# Refining a minibinder against an Acidobacteriota MYM-type domain

The binder covers a surface where the target's β-strands meet a helix. This surface offers an exposed strand edge for backbone hydrogen bonds, a patch of aliphatic and aromatic side chains, and a rim of charged groups. The target is a MYM-type domain-containing protein from Acidobacteriota, possibly just one domain of it, and the binder is a 74-residue miniprotein.

Target sequence: MDAGPSNLANPFYRCAGPNCGVQKGSTDRWWLMWTSFGEYNRPLLYLCAWDEEIAQKEGTLHLCGERCAQRLQSQFMGNVRESQFKRTGA

Starting binder: MKTIEELFEELKKFSKNPEPFSSLMEELEEHKAILIIDPDGNIYPVAQKDGYYYVYYYDPNKDSKSYSKKIKKQ

All structures here are models, and whether a mutation strengthens, weakens or maintains binding is decided by computation, not measurement.

At the start, Leu35 and Ile37 in the binder's first strand pair with the backbone of target Leu47 and Leu45. Binder Phe21 and Met25 cover neighbouring hydrophobic surface, while binder Glu29, Asp38 and Lys69 form salt bridges. Every mutation is in the binder, and each mutant is built from and compared with the best design so far.

## 1. Ile34Val and Asp38Met

The Ile34Val, Asp38Met mutant is a poorer predicted binder and is set aside. In the first strand, Ile34 rests against target Tyr46 and Cys48, and Asp38 forms a salt bridge with target Arg42. Valine offers less hydrophobic surface and methionine has no charge, so either could be responsible. The mutant cannot be placed reliably on the target.

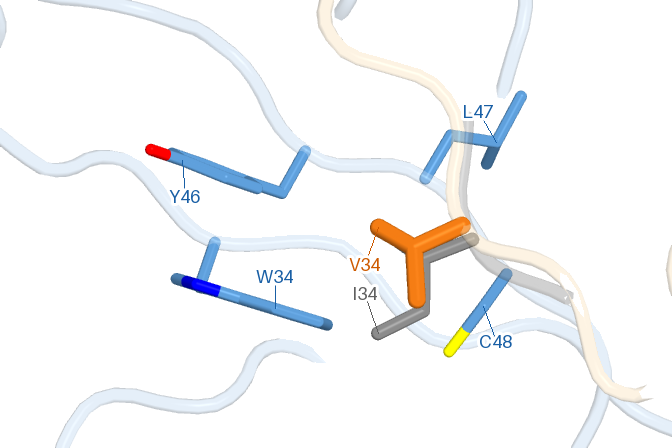
Ile34Val beside target Trp34, Tyr46, Leu47 and Cys48, with the old side chain in gray, the new in orange and target residues in blue. These views use one predicted model apiece and draw its polar contacts as dashes; only those that persist from model to model count as bonds in the text.

## 2. Leu28Val, Ile34Val and Asp38Ala

Together, Leu28Val, Ile34Val and Asp38Ala are predicted to be damaging. Leu28, in the second helix, only grazes target Ala49, while the other mutations again shorten residue 34 and remove the charge facing target Arg42. No dependable binding mode emerges, and the loss cannot be assigned to any one mutation.

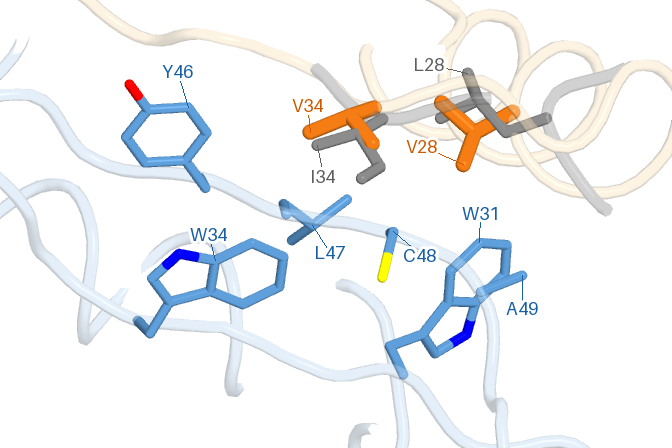
Leu28Val and Ile34Val near target Trp31, Tyr46, Cys48 and Ala49.

## 3. Leu35Val

Leu35Val is predicted to be tolerated, but brings no gain and is not kept. Valine preserves both the backbone hydrogen bond and the side-chain contact with target Leu47, although binder Ile34 loses touch with target Tyr46. Valine is hydrophobic and well suited to strands, which may explain why it can stand in.

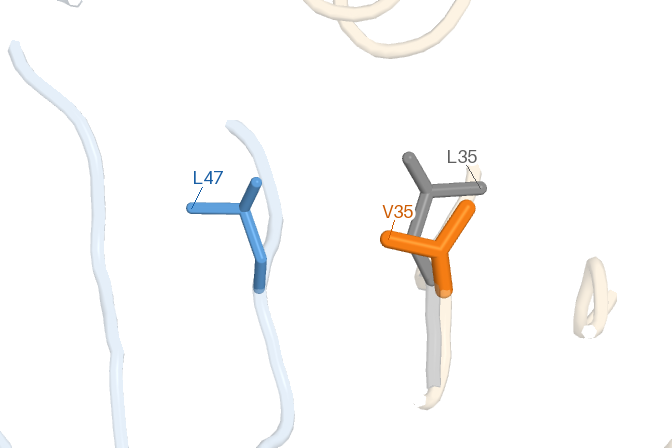
Leu35Val next to target Leu47.

## 4. Ser22Ile and Lys69Arg

With Ser22Ile and Lys69Arg, predicted affinity is about the same, so the starting design stays. In the second helix, isoleucine leans on target Glu66, which serine hardly reaches. In the fourth strand, arginine fails to hold the lysine's salt bridge to target Glu39. These changes may cancel, or both may matter little.

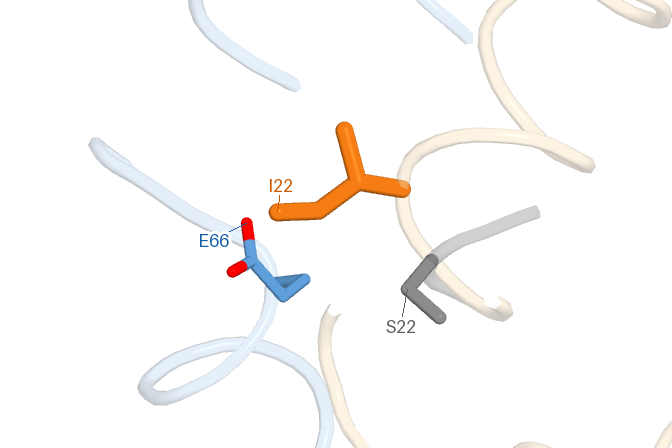
Ser22Ile beside target Glu66.

## 5. Ile37Val and Asp38His

The mutant carrying Ile37Val and Asp38His scores below the best design so far. Ile37 pairs with the backbone of target Leu45 and lies against target Leu45 and Gln73. Valine could thin that packing, and a mostly neutral histidine is a poor substitute for aspartate opposite target Arg42. Both explanations are inferences, since the mutant's position on the target is uncertain.

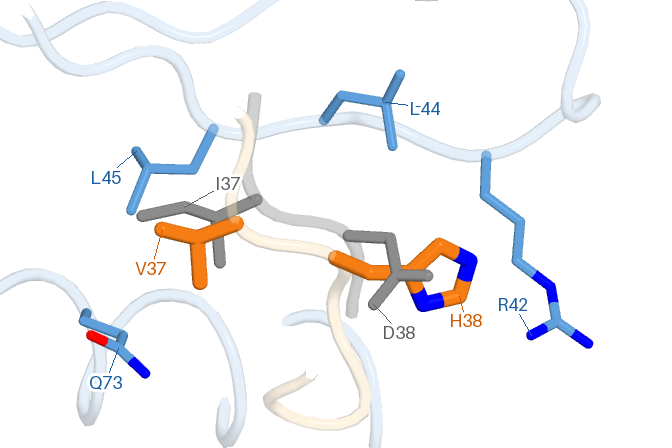
Ile37Val and Asp38His with target Arg42, Leu44, Leu45 and Gln73.

## 6. Gly41Ala

Gly41Ala lowers predicted affinity. Gly41, in the second strand, makes only glancing contact with target Gln73 and Met77, and the mutant yields no trustworthy complex. The added methyl group may crowd the target helix, or the binder may need backbone angles here that glycine adopts most easily.

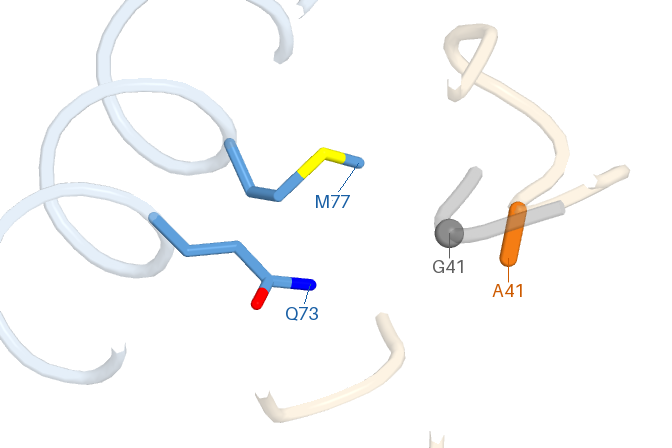
Gly41Ala near target Gln73 and Met77.

## 7. Lys69Arg

On its own, Lys69Arg scores level with the best design so far and is not adopted. This time arginine keeps the salt bridge to target Glu39 and also lies against that residue. Since mutant 4 fares similarly without the bridge, this charge pair probably contributes little.

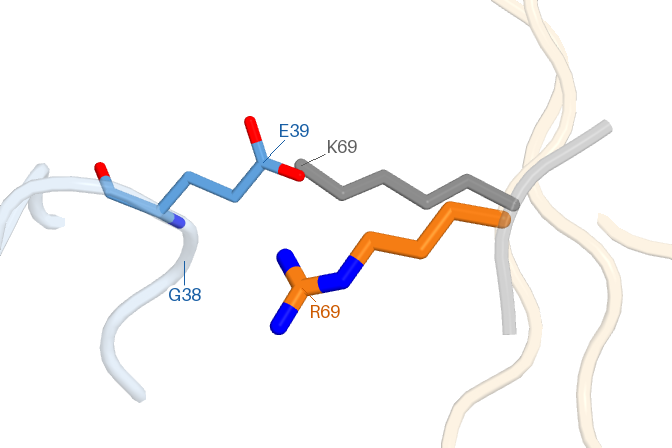
Lys69Arg beside target Gly38 and Glu39.

## 8. Ser15Ala, Lys65Leu and Ser68Leu

Combining Ser15Ala, Lys65Leu and Ser68Leu gives a better predicted binder, and all three are carried forward. None of these positions has a lasting contact with the target before or after, and binder Met25 loses its contact with target Glu66, so the interface does not explain the gain. Alanine may stabilize the first helix, or the leucines may improve packing around the fourth strand, but their effects cannot be separated.

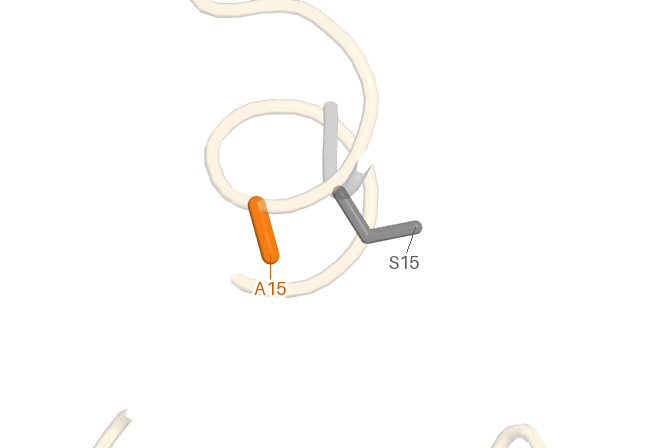
Ser15Ala, with the old binder laid onto the new pose and no target residue close enough to draw.

## 9. Leu24Gln

Leu24Gln leaves predicted affinity essentially unchanged and is not retained. Leucine at this second-helix position has no consistent partner on the target, whereas glutamine reaches target Gly38. A new contact in a model does not necessarily make a better design.

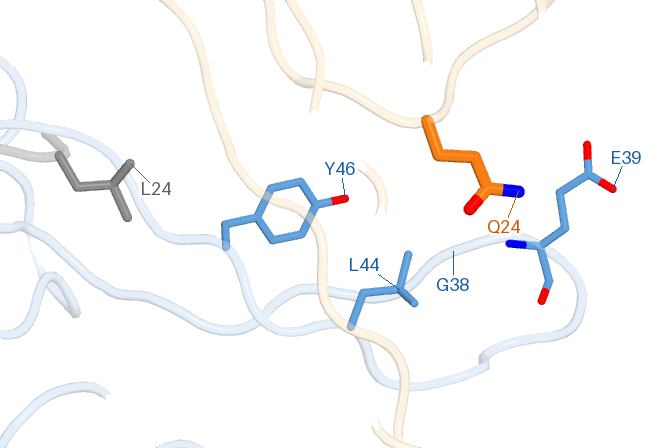
Leu24Gln near target Gly38, Glu39, Leu44 and Tyr46, with the old binder laid onto the new pose.

## 10. Leu35Ser

Leu35Ser is predicted to be severely damaging. Leucine meets target Leu47 through both backbone and side chain, but with serine no convincing complex forms. Serine has the same backbone groups, and valine is tolerated here, so the likely cause is the loss of hydrophobic surface that supports the strand pairing.

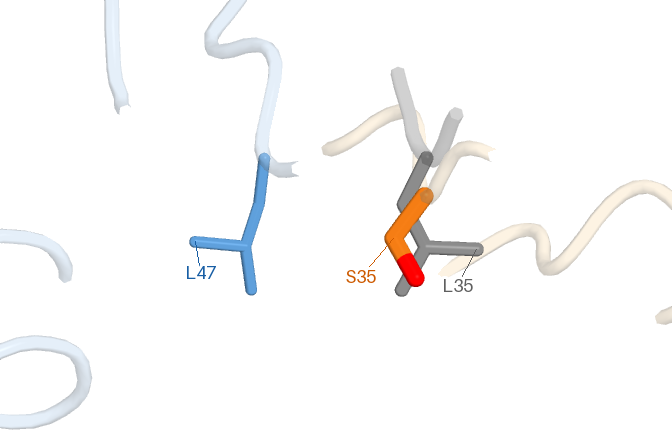
Leu35Ser next to target Leu47.

## 11. Pro18Gln, Phe21Trp and Asp38Val

The Pro18Gln, Phe21Trp, Asp38Val mutant is a far poorer predicted binder. In the loop before the second helix, Pro18 makes a backbone hydrogen bond to target Gln70, and Phe21 now nestles among target Trp31, Leu47, Glu66 and Ala69. Glutamine may loosen the loop, tryptophan may be too large, and valine cannot form the salt bridge to target Arg42. Without a reliable model of the complex, all three remain suspects.

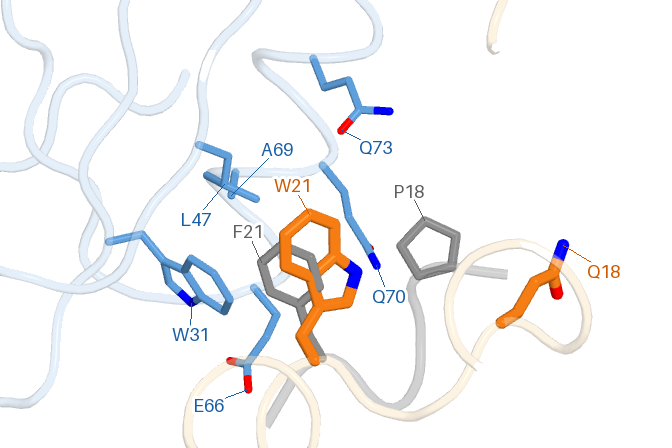
Phe21Trp and Pro18Gln with target Trp31, Leu47, Glu66, Ala69, Gln70 and Gln73.

## 12. Phe21Tyr and Ile36Phe

Predicted affinity is much lower with Phe21Tyr and Ile36Phe. Tyrosine brings a hydroxyl into the largely nonpolar site by target Trp31 and Leu47, while a bulky ring replaces the first-strand isoleucine lying on target Leu44 and Tyr46. Crowding at either place is plausible, though the mutant's contacts cannot be established.

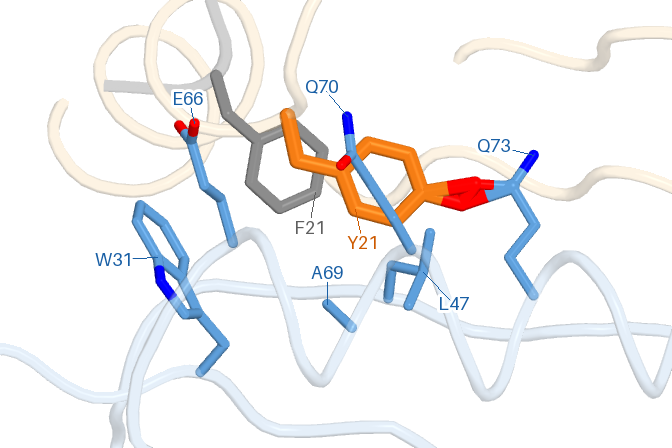
Phe21Tyr among target Trp31, Leu47, Glu66, Ala69, Gln70 and Gln73.

## 13. Phe21Val, Leu35Phe and Asp40Thr

With Phe21Val, Leu35Phe and Asp40Thr, the mutant scores below the best design so far. Val21 loses the contacts made by the aromatic ring, while Phe35 retains the hydrogen bond and packing with target Leu47. In the loop after the first strand, Thr40 gives up a salt bridge to target Arg42 and merely brushes target Met77. Binder Asp38 also stops resting against that arginine, so several losses could contribute.

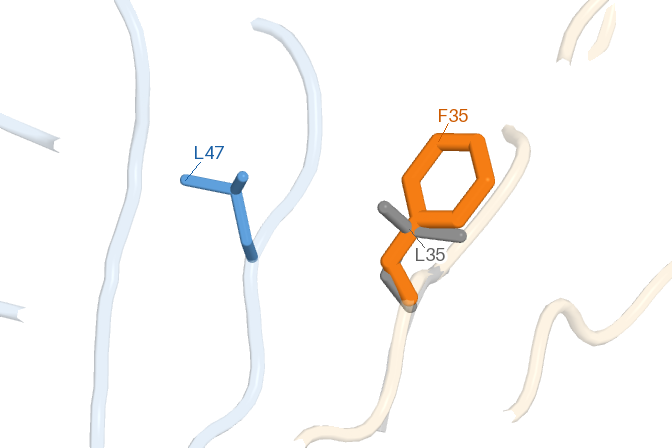
The Leu35Phe mutation of this mutant beside target Leu47.

## 14. Leu35Phe

Leu35Phe alone also makes a poorer predicted binder. The backbone hydrogen bond to target Leu47 survives, but here the side-chain packing is lost. Taken with the valine and serine mutants, this suggests that position 35 needs a compact aliphatic shape as well as hydrophobicity. It also means that mutant 13 says little about its other mutations.

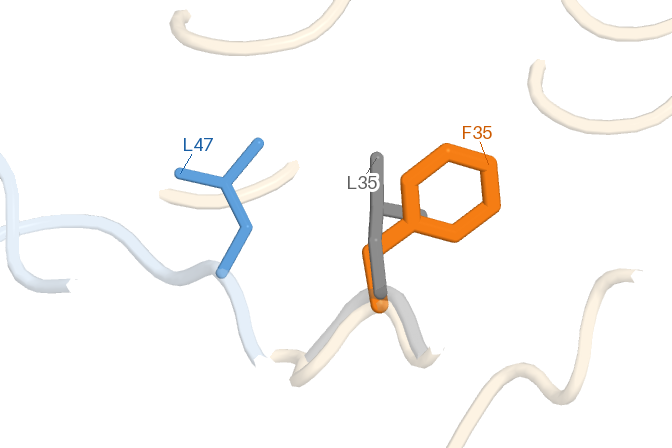
Leu35Phe next to target Leu47.

## 15. Met25Leu, Leu28Asn and Leu35Gly

Met25Leu, Leu28Asn and Leu35Gly together sharply reduce predicted affinity. In the best design so far, Met25 lies along target Arg29, Trp30 and Trp31, and Leu28 also meets that Trp31. The mutant has no well-defined placement. Removing the side chain at position 35 might be enough, given the serine result, but the branched leucine and polar asparagine in the second helix may add to the loss.

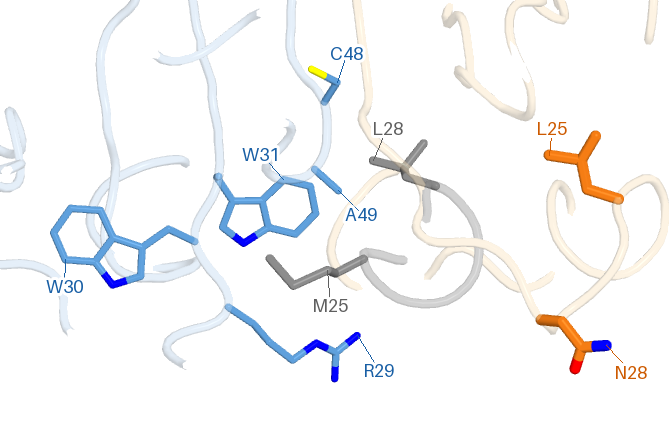
Met25Leu and Leu28Asn near target Arg29, Trp30, Trp31, Cys48 and Ala49, with the mutant laid onto the earlier design's pose.

## 16. Phe21Met and Lys69Ala

The pairing of Phe21Met and Lys69Ala is predicted to be advantageous, and both are kept. Met21 only skims target Trp31 and Glu66, but binder Pro20 now settles against target Trp31 and Ala69, and binder Pro18 gains a backbone hydrogen bond to target Gln73. Elsewhere, binder Asp38 loses its packing against target Arg42.

Flexible methionine may let the loop reseat, with proline taking over surface that phenylalanine covered. Position 69 has no persistent target contact in either design, but an indirect contribution from alanine cannot be excluded.

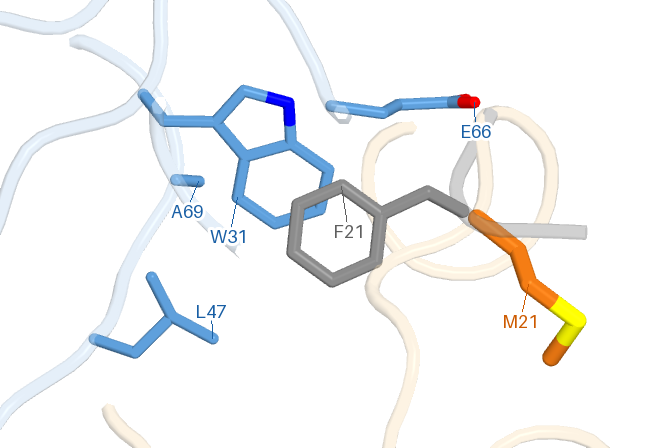
Phe21Met with target Trp31, Leu47, Glu66 and Ala69.

## 17. Ser22Arg

Ser22Arg scores above the best design so far and is carried forward. Serine's backbone hydrogen bond to target Glu66 gives way to arginine lying against that residue. The arginine also comes close to target Arg29, normally an unfavorable pairing, but binder Glu26 gains a salt bridge to the same Arg29. The surrounding acidic groups may outweigh the repulsion. Isoleucine also reaches target Glu66 in mutant 4 without benefit, so packing alone seems an incomplete explanation.

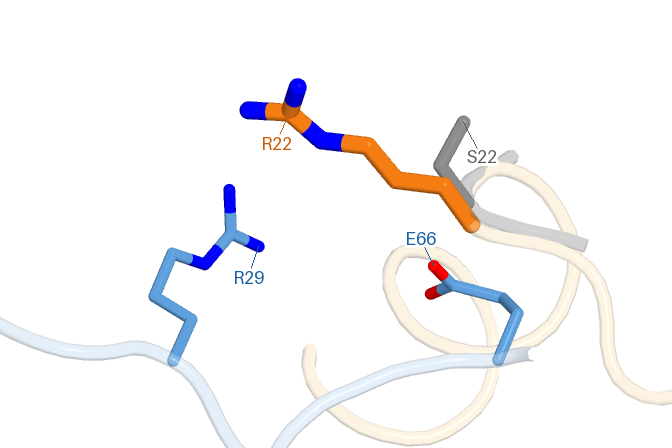
Ser22Arg near target Arg29 and Glu66.

## 18. Leu28Ile

Leu28Ile produces a much poorer predicted binder and is dropped. Leucine lightly touches target Trp31, Leu47, Cys48 and Ala49, whereas isoleucine presses on Cys48. Although binder Ile37 gains contact with target Gln73, the loop suffers: Pro18 loses its hydrogen bond to target Gln73, Glu19 leaves target Gln70, and Pro20 leaves target Trp31. Branching close to the backbone may shift the second helix and the loop before it.

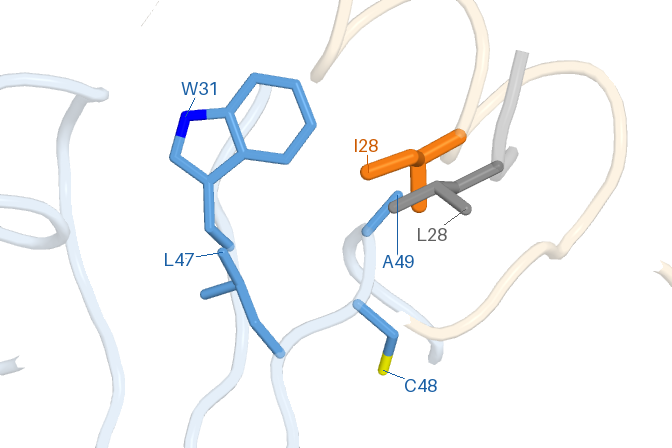
Leu28Ile among target Trp31, Leu47, Cys48 and Ala49.

## 19. Val55Ile

Predicted affinity is far lower with Val55Ile, which is not kept. Neither side chain at this third-strand position engages the target, yet binder Pro20 loses contact with target Gln73. That hardly accounts for so large a drop, and the extra carbon may instead disturb the binder's internal packing.

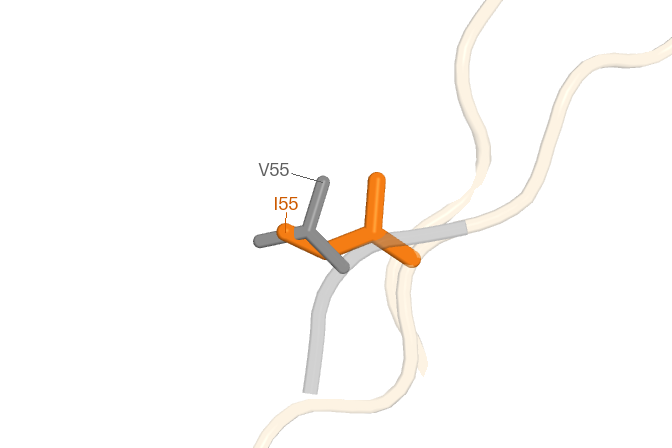
Val55Ile, with no target residue close enough to draw.

## The resulting design

The best design overall is mutant 17, which carries Ser15Ala, Phe21Met, Ser22Arg, Lys65Leu, Ser68Leu and Lys69Ala. It is a far better predicted binder than the starting design, and its interface is modelled with confidence.

Final sequence: MKTIEELFEELKKFAKNPEPMRSLMEELEEHKAILIIDPDGNIYPVAQKDGYYYVYYYDPNKDSLSYLAKIKKQ

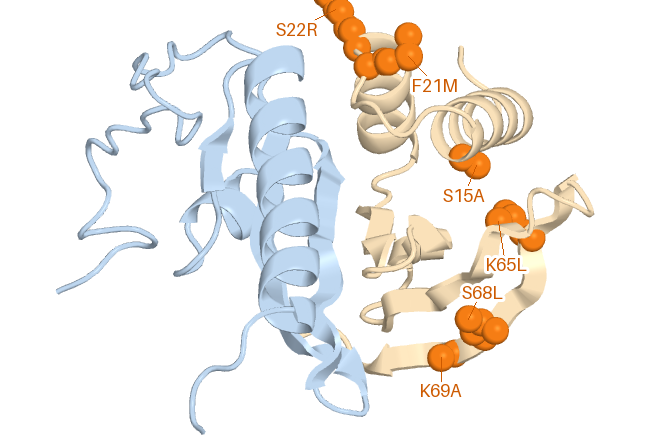
The whole final complex, with the target in pale blue, the binder in pale orange and side chains that differ from the start as orange spheres.

## What this target wants from a binder

The predictions favor a binder strand whose positions 35 and 37 pair with the backbone of target Leu47 and Leu45. Position 35 does best with leucine or valine, while serine and phenylalanine are each damaging. Isoleucines at 34, 36 and 37 cover target Trp34, Leu44, Leu45, Tyr46 and Cys48. Beyond them, binder Asp38 and Asp40 form salt bridges with target Arg42, and binder Pro39 reaches target Val80. Every mutant replacing these isoleucines or aspartates fares worse, though none isolates a single change.

On the other side of the interface, the models favor a close-fitting loop, with binder Pro18 hydrogen-bonded to target Gln73 and binder Pro20 seated between target Trp31 and the helix. Methionine at 21 is compatible with this arrangement, whereas larger aromatics appear only in much poorer combinations. The second helix does best with arginine at 22 against target Glu66, methionine at 25 against target Trp31, and glutamates at 26 and 29 facing target Arg29.

The predictions also argue against some seemingly mild changes to the binder: isoleucine for Leu28 or Val55, and alanine for Gly41. These residues touch the target lightly or not at all, but probably help hold the binding surface in shape.